The target, an ATPase with chaperone activity from Betaproteobacteria (possibly a single domain of it): MSESQSMPVPGSFLALYEHARHGPRVPMREIIERHEFCEDLAGMMREPARALLHEMGITESDVLERCHRGLLDPGSGLSRAEADWVVRRLAELLA

The starting binder, a nanobody numbered sequentially along its chain: EVQLVESGGGVVQPGGSLRLSCVASRIDIRFHTFAWYRQTPGNQRDWLATISFDGKLNYADSVKGRFTVSRDNAKNTVYLQMNSLRPEDTALYYCRDGTVDYWGQGTLVTVSS

Folding the sequences together gives this model.
């Protein structure tokens, strides 16, 4: 099966795994899977975020902050580092 | 303004069931993640359950197997079905839009004999 939408994992995402000084190594397959999930999530959040941007008195900074708080919900399935990455990616997609 | 309005709370006996509703306005819930929380006096809000934008469900251990979250996109409503209720489930229950971080005002559930 071809890897549709599969891109090299960006350095910004790989950096999330460089801080594991003494932990077990995370296989590259898992890193690729997590990146795909986070990229898809950022893409899906684009439209809800855009809808909020069109509200009077709501800045891009406020929208991104709201999205970040939501991503830190225990049920999100994201680590803090992944949530930070997703918000940064969402900001790029809104530009 | 985005608004979330919870309803369906009330008084039930131990072992009983309730279904809570969370009606959203000014957003289309279809692409949003929603969560339920509860709070007792003097404590932080405790996360209970999440229904993700893609339909994936996650539950806190304390309610797993007893509570079920669901959504009806046509009614712009999220539900929490609560079964086998216990006195320790007595709390103010909140709905939260986890995509853009809005909260409802809560609906009270009291479980007492």
């Amino acid at each position: 099966m071809s890897e549709s939408q599969s891109m090299p994992v960006p350095g910004s995402f790989l950096a999330l795994y460089e801080h594991a000084r003494h932990g077990p190594r995370v296989p590259m397959r898992e890193i690729i899977e997590r990146h795909e999930f986070c990229e898809d999530l950022a893409g899906m959040m684009r439209e809800p975020a855009r809808a909020l941007l069109h509200e009077m008195g709501i800045t891009e900074s406020d929208v991104l902050e709201r999205c970040h708080r939501g991503l830190l919900d225990p049920g999100s399935g994201l680590s803090r580092a992944e949530a930070d990455w997703v918000v940064r990616r969402l900001a790029e997609l809104l530009a | 303004e985005v608004q979330l309005v919870e309803s369906g709370g009330g008084v039930v006996q131990p072992g009983g069931s309730l279904r809570l509703s969370c009606v959203a306005s000014r957003i289309d819930i279809r692409f949003h993640t929603f969560a339920w929380y509860r709070q007792t006096p003097g404590n932080q809000r405790d996360w209970l359950a999440t229904i993700s934008f893609d339909g994936k469900l996650n539950y806190a251990d304390s309610v797993k197997g007893r509570f079920t979250v669901s959504r009806d996109n046509a009614k712009n409503t999220v539900y929490l079905q609560m079964n086998s209720l216990r006195p320790e489930d007595t709390a103010l229950y909140y709905c939260r839009d986890g995509t853009v971080d809005y909260w409802g005002q809560g609906t009270l559930v009291t479980v007492s004999s």

The site was a largely helical face of the target, where greasy L41, M44, M45, P48 and L52 lay beside charged R66, R69 and a loop carrying D73. The nanobody's CDR2 rested on L41, M44 and G75, while its CDR3 stretched from M45 to R69 and D73. All structures and binding effects here are model predictions, and experiments might show otherwise.

The first variant changed H to I at position 32 and R to L at 96, and was predicted to impair binding severely. No reliable pose emerged. Binder H32 had touched target P48, and R96 had formed a salt bridge with target D73, which leucine cannot do.

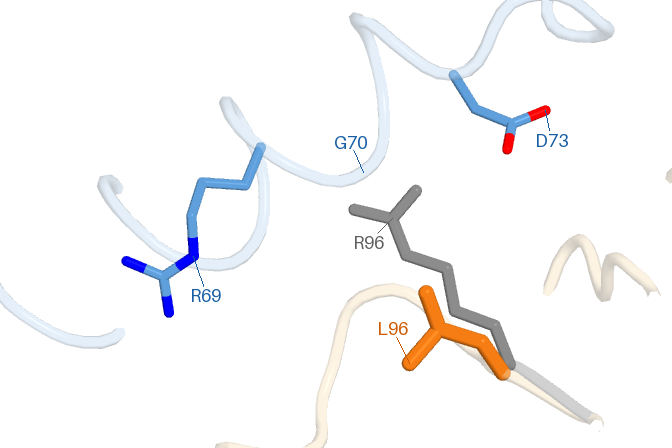
R96L by target R69, G70 and D73, overlaid on the earlier pose, with the old side chain gray, the new orange and target residues blue. The close-ups each come from a single predicted structure, whose polar contacts are dashed; a bond that most other predictions lack is treated as absent in the text.

Substituting A to G at position 35 and F to D at 53 was far inferior by the score, leaving no credible pose. Binder A35 had only grazed target D73, but F53 had covered target L41 and M44, where a charge is probably unwelcome.

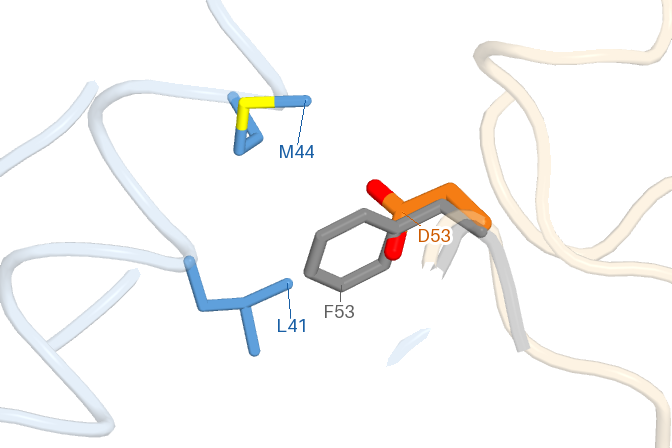
F53D near target L41 and M44, overlaid on the earlier pose.

H to W at position 32, T to Y at 50 and Y to F at 102 were predicted to destabilize the complex greatly. The pose became uncertain. Binder T50 had hydrogen-bonded to target D73 beside G75, and larger rings there or at 32 may have crowded the interface.

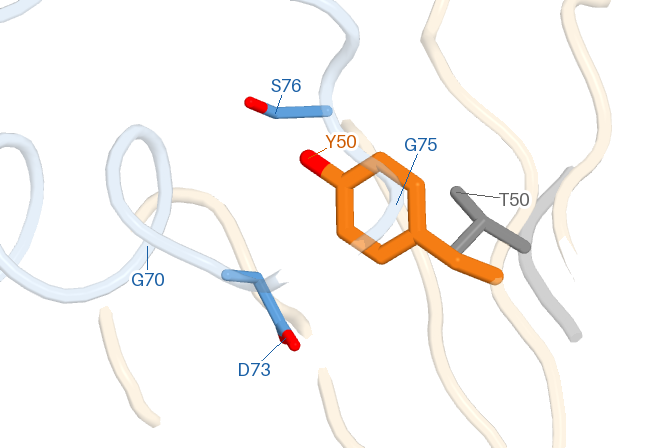
T50Y with target G70, D73, G75 and S76.

With S to Y at position 52 and G to L at 98, the variant was superior by the score and became the working design. Both small residues had offered little contact. Now Y52 in CDR2 packed against target F37 and S76 and hydrogen-bonded to the S76 backbone, while L98 in CDR3 met target G70 and D73. Filling that space apparently outweighed binder N58's lost hydrogen bond to target G75.

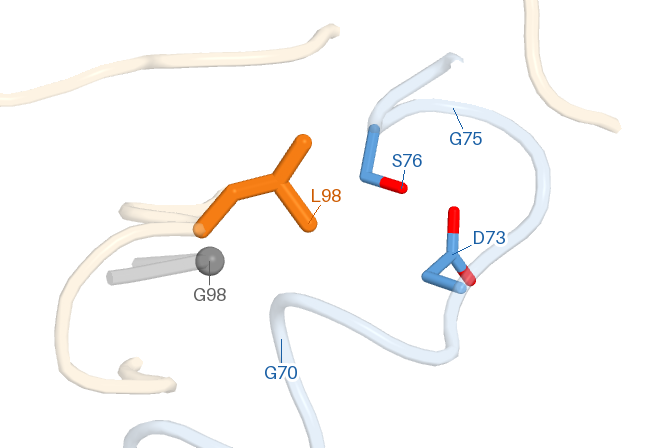
G98L with target G70, D73, G75 and S76.

F to L at position 31 and F to Y at 53 were predicted to improve binding, and both were carried forward. Binder L31 kept target E47 and P48 but lost M44, and Y53 kept L41 and M44 but lost D40. These contacts do not explain the gain.

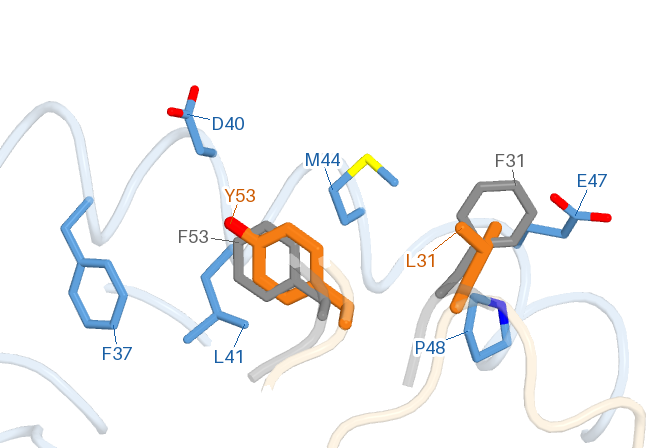
F53Y and F31L with target D40, L41, M44, E47 and P48.

Predicted binding was badly impaired by L to N at position 98 and V to Q at 100. Polar amides replaced the CDR3 side chains lying on target G70, D73 and G75 and on P48 and L52. The pose was unresolved, perhaps because those spots prefer hydrocarbon.

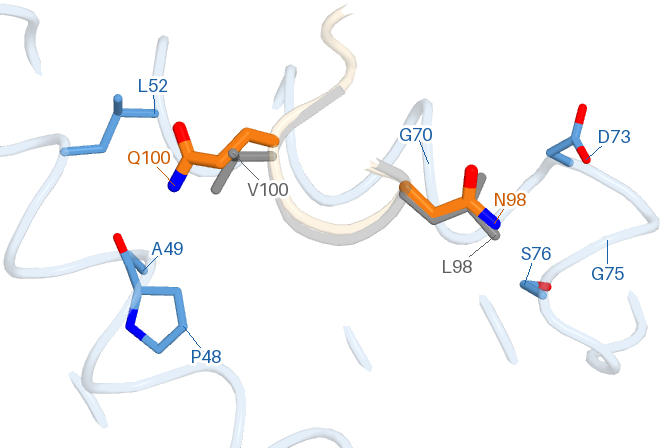
L98N and V100Q near target P48, L52, G70 and D73, overlaid on the earlier pose.

R to F at position 96 with V to Y at 100 proved far inferior by the score, with no dependable pose. The salt bridge to target D73 was again forfeited, so the tyrosine, replacing a valine on target P48 and L52, cannot be judged alone.

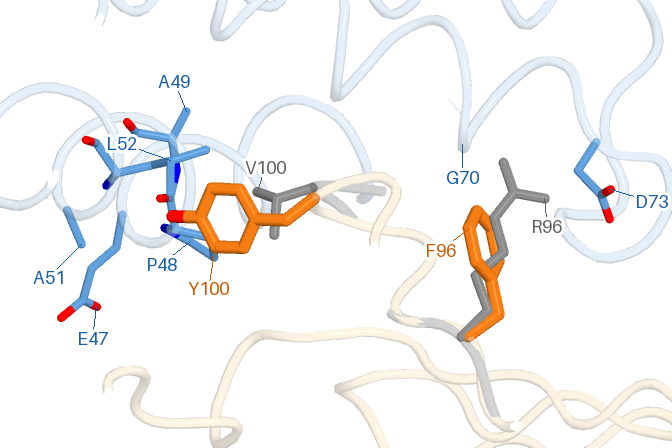
V100Y and R96F near target P48, L52 and D73, overlaid on the earlier pose.

A large predicted destabilization followed T to I at position 50 and Y to D at 53. The binder docked differently: I50 lacked threonine's hydrogen bond to target G75, and D53 left target L41 and M44 for the backbone of G11. Aspartate again seemed ill-suited to that greasy patch.

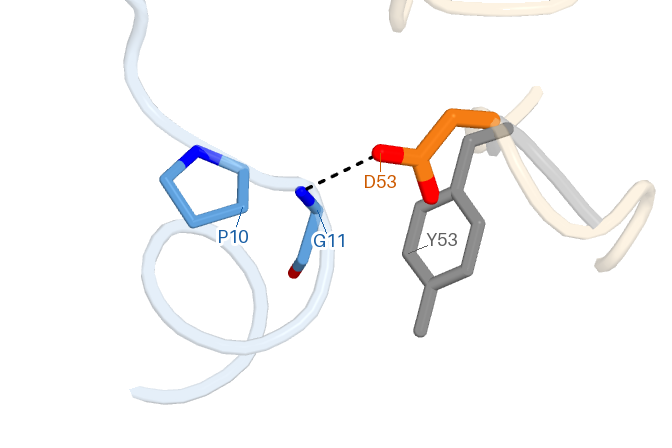
Y53D near target P10 and G11, with the old binder laid onto the new pose.

Changing R to N at position 26, T to S at 50 and Y to N at 53 was inferior by the score. Binder S50 preserved the hydrogen bond to target G75, but N26 let go of target M56 and N53 reached only M44. Reduced packing was the likely cost.

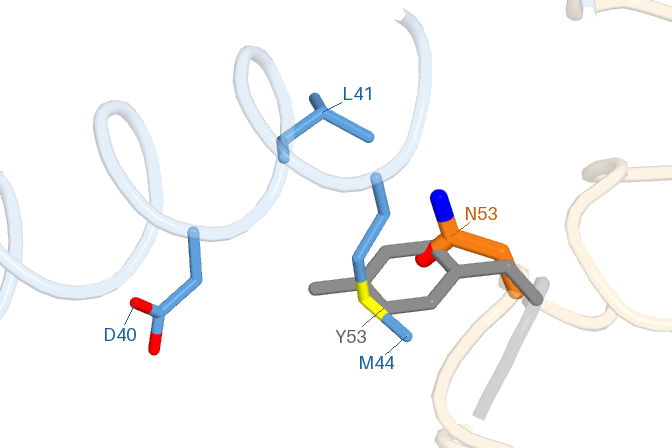
Y53N with target D40, L41 and M44.

R to K at position 26, T to G at 99 and D to Y at 101 were predicted to impair binding sharply. No firm pose was found. Binder R26 had touched target M56, T99 had sat on M45 and P48, and D101 had made a salt bridge to R69 that tyrosine cannot supply.

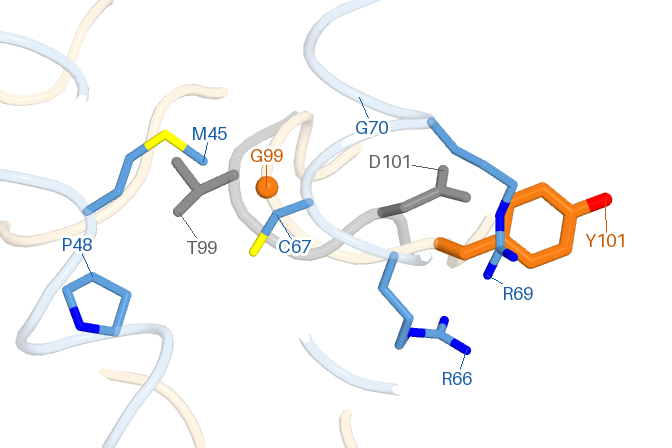
D101Y and T99G near target M45, P48, R66 and R69, overlaid on the earlier pose.

The variant with Y to F at position 52, L to Y at 98 and Y to M at 102 was far inferior by the score and could not be placed reliably. It removed the hydroxyl beside target S76, added bulk against target G70 and took a ring off target L52 and R66. Any of these could have mattered.

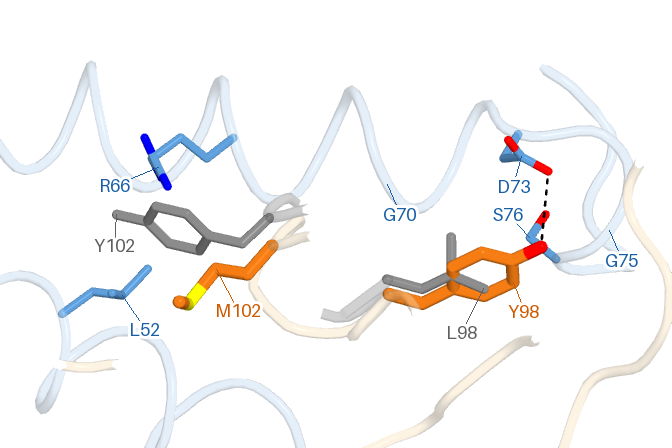
L98Y and Y102M with target L52, R66, G70 and D73.

V to A at position 100 plus D to E at 101 was predicted to destabilize the complex heavily, and the pose was lost. Alanine offers target P48 and L52 less surface, while glutamate's extra length may misplace the charge facing target R69.

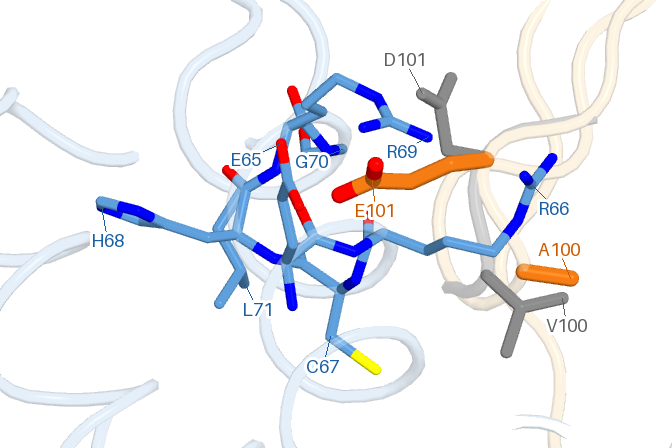
D101E and V100A near target R66, C67 and R69, overlaid on the earlier pose.

Pairing V to T at position 100 with D to E at 101 was also far inferior by the score, without a trustworthy pose. Threonine keeps valine's shape but brings a hydroxyl toward target L52. The shared glutamate was a suspect, though never tested alone.

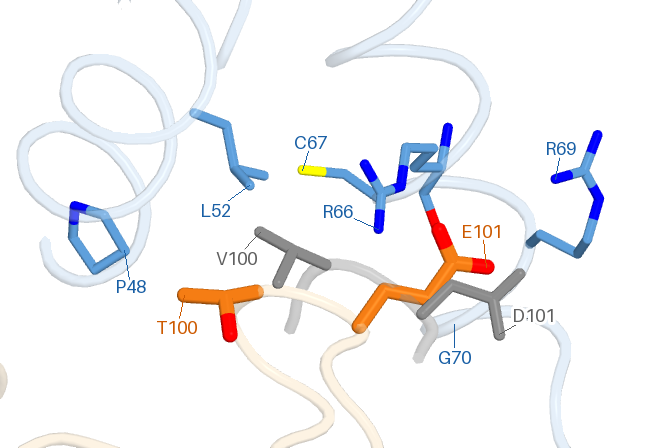
D101E and V100T with target P48, L52, R66 and R69.

L to Y at position 98 and Y to Q at 102 brought a steep predicted impairment of binding and no settled pose. Tyrosine may be too large against target G70, and glutamine lacks a ring to lay on target L52 and R66.

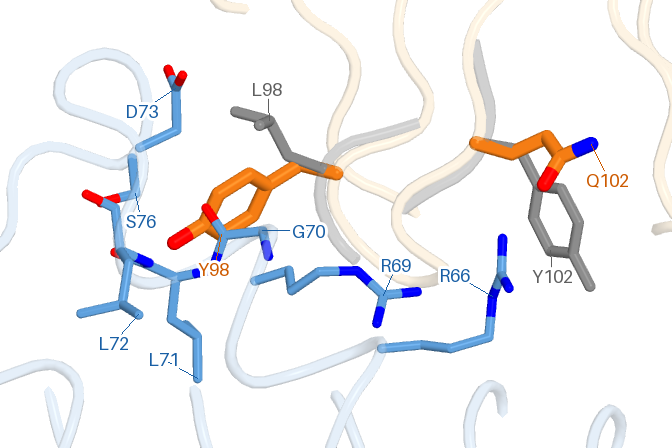
L98Y and Y102Q near target R66, G70 and D73, overlaid on the earlier pose.

By the score, Y to W at position 52 with T to S at 99 was far inferior. Binder W52 traded target F37 for L41 and lost the hydrogen bond to S76, while S99 only brushed target M45, P48 and C67. Binder T50's bond to target G75 also vanished, suggesting a disturbed CDR2.

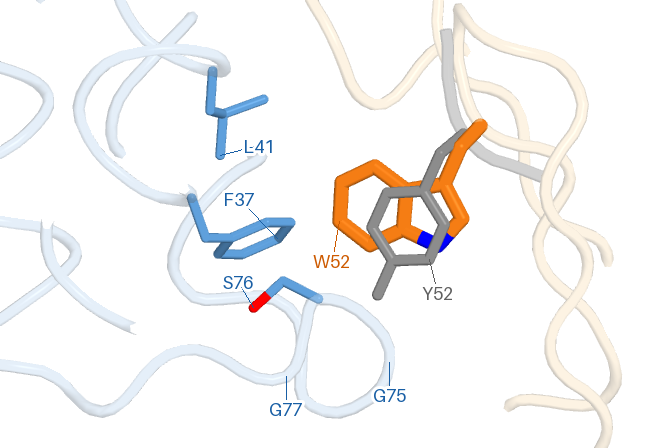
Y52W with target F37, L41, G75 and S76.

Y to R at position 53 and L to V at 98 were predicted to destabilize the complex severely, giving no convincing pose. A charge again replaced the ring on target L41 and M44, and valine may be too short to span target G70 to G75.

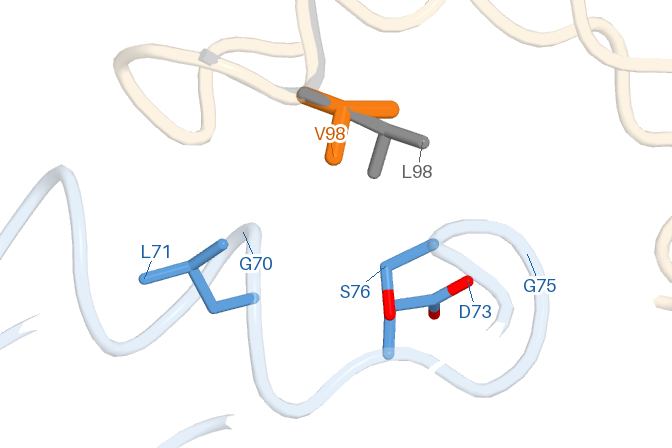
L98V near target G70, D73 and G75, overlaid on the earlier pose.

D to I at position 28, T to S at 99 and V to F at 100 were predicted to stabilize the complex, and entered the working design together. Position 28 made no lasting contact before or after, and S99 loosened its hold on target M45 and P48. F100 kept valine's contacts, including a backbone hydrogen bond to target R66, and added A49, V63 and C67. Filling this hydrophobic pocket plausibly drove the gain, though no variant isolated it.

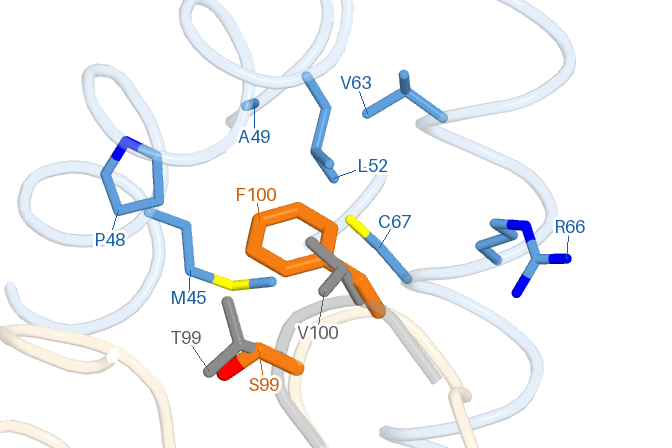
V100F and T99S with target P48, A49, L52, V63 and C67.

Y to N at position 53 and Y to D at 102 were far inferior by the score. Binder Y53, by then hydrogen-bonded to target D40, gave way to an asparagine touching only M44. D102 gained a salt bridge to target R66 but left L52, and the backbone bonds from binder 100 and 101 to R66 disappeared. The new charge pair apparently could not compensate.

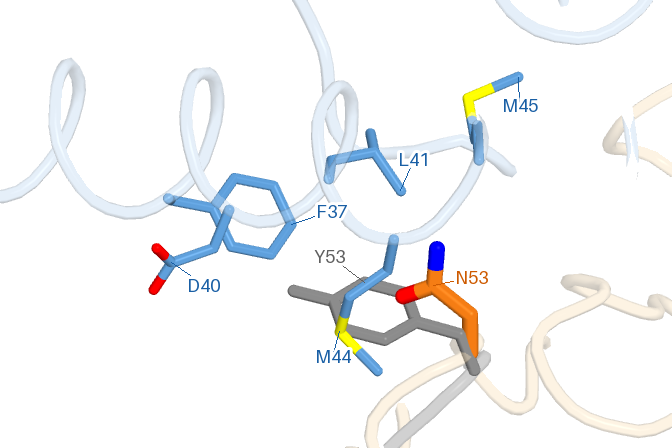
Y53N with target D40, L41 and M44.

Y to W at both positions 52 and 102 was predicted to impair binding. Binder W102 added target I58, but W52, though still on target F37 and S76, lost hydrogen bonds to the G75 and S76 backbone. T50's bond to G75 went too, so tryptophan at 52 again seemed disruptive.

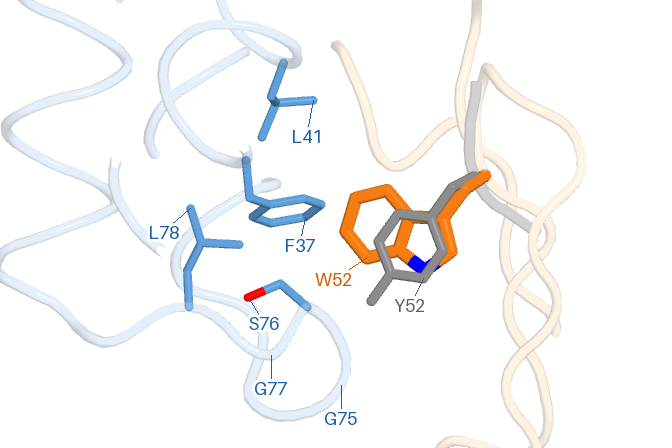
Y52W with target F37, G75 and S76.

The best design was therefore the working design carrying I28, L31, Y52, Y53, L98, S99 and F100, far superior to the start by the score and with a confidently predicted interface: EVQLVESGGGVVQPGGSLRLSCVASRIIIRLHTFAWYRQTPGNQRDWLATIYYDGKLNYADSVKGRFTVSRDNAKNTVYLQMNSLRPEDTALYYCRDLSFDYWGQGTLVTVSS

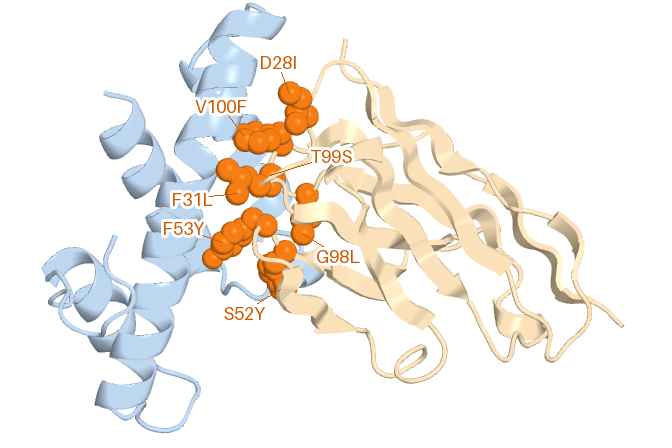
The final complex, target pale blue and binder pale orange, with side chains that differ from the start as orange spheres.

For this target, the predictions favor hydrophobic packing flanked by well-placed polar anchors. In CDR3, that means phenylalanine at 100 for the pocket of target P48, A49, L52, V63 and C67, leucine at 98 over G70 and its neighboring loop, and tyrosine at 102 on L52 and R66. Binder R96 and D101 supply the charges for target D73 and R69. In CDR2, tyrosines suit 52 and 53, packing on target F37, L41 and M44 while hydrogen-bonding to the G75 and S76 backbone and to D40, and a small hydroxyl residue suits 50.

Because substitutions always came in groups, individual preferences remain inferences. With that caution, the predictions argue against charged or small polar residues at 53, tryptophan at 52, polar or smaller residues at 98 and 100, and disturbing either salt bridge.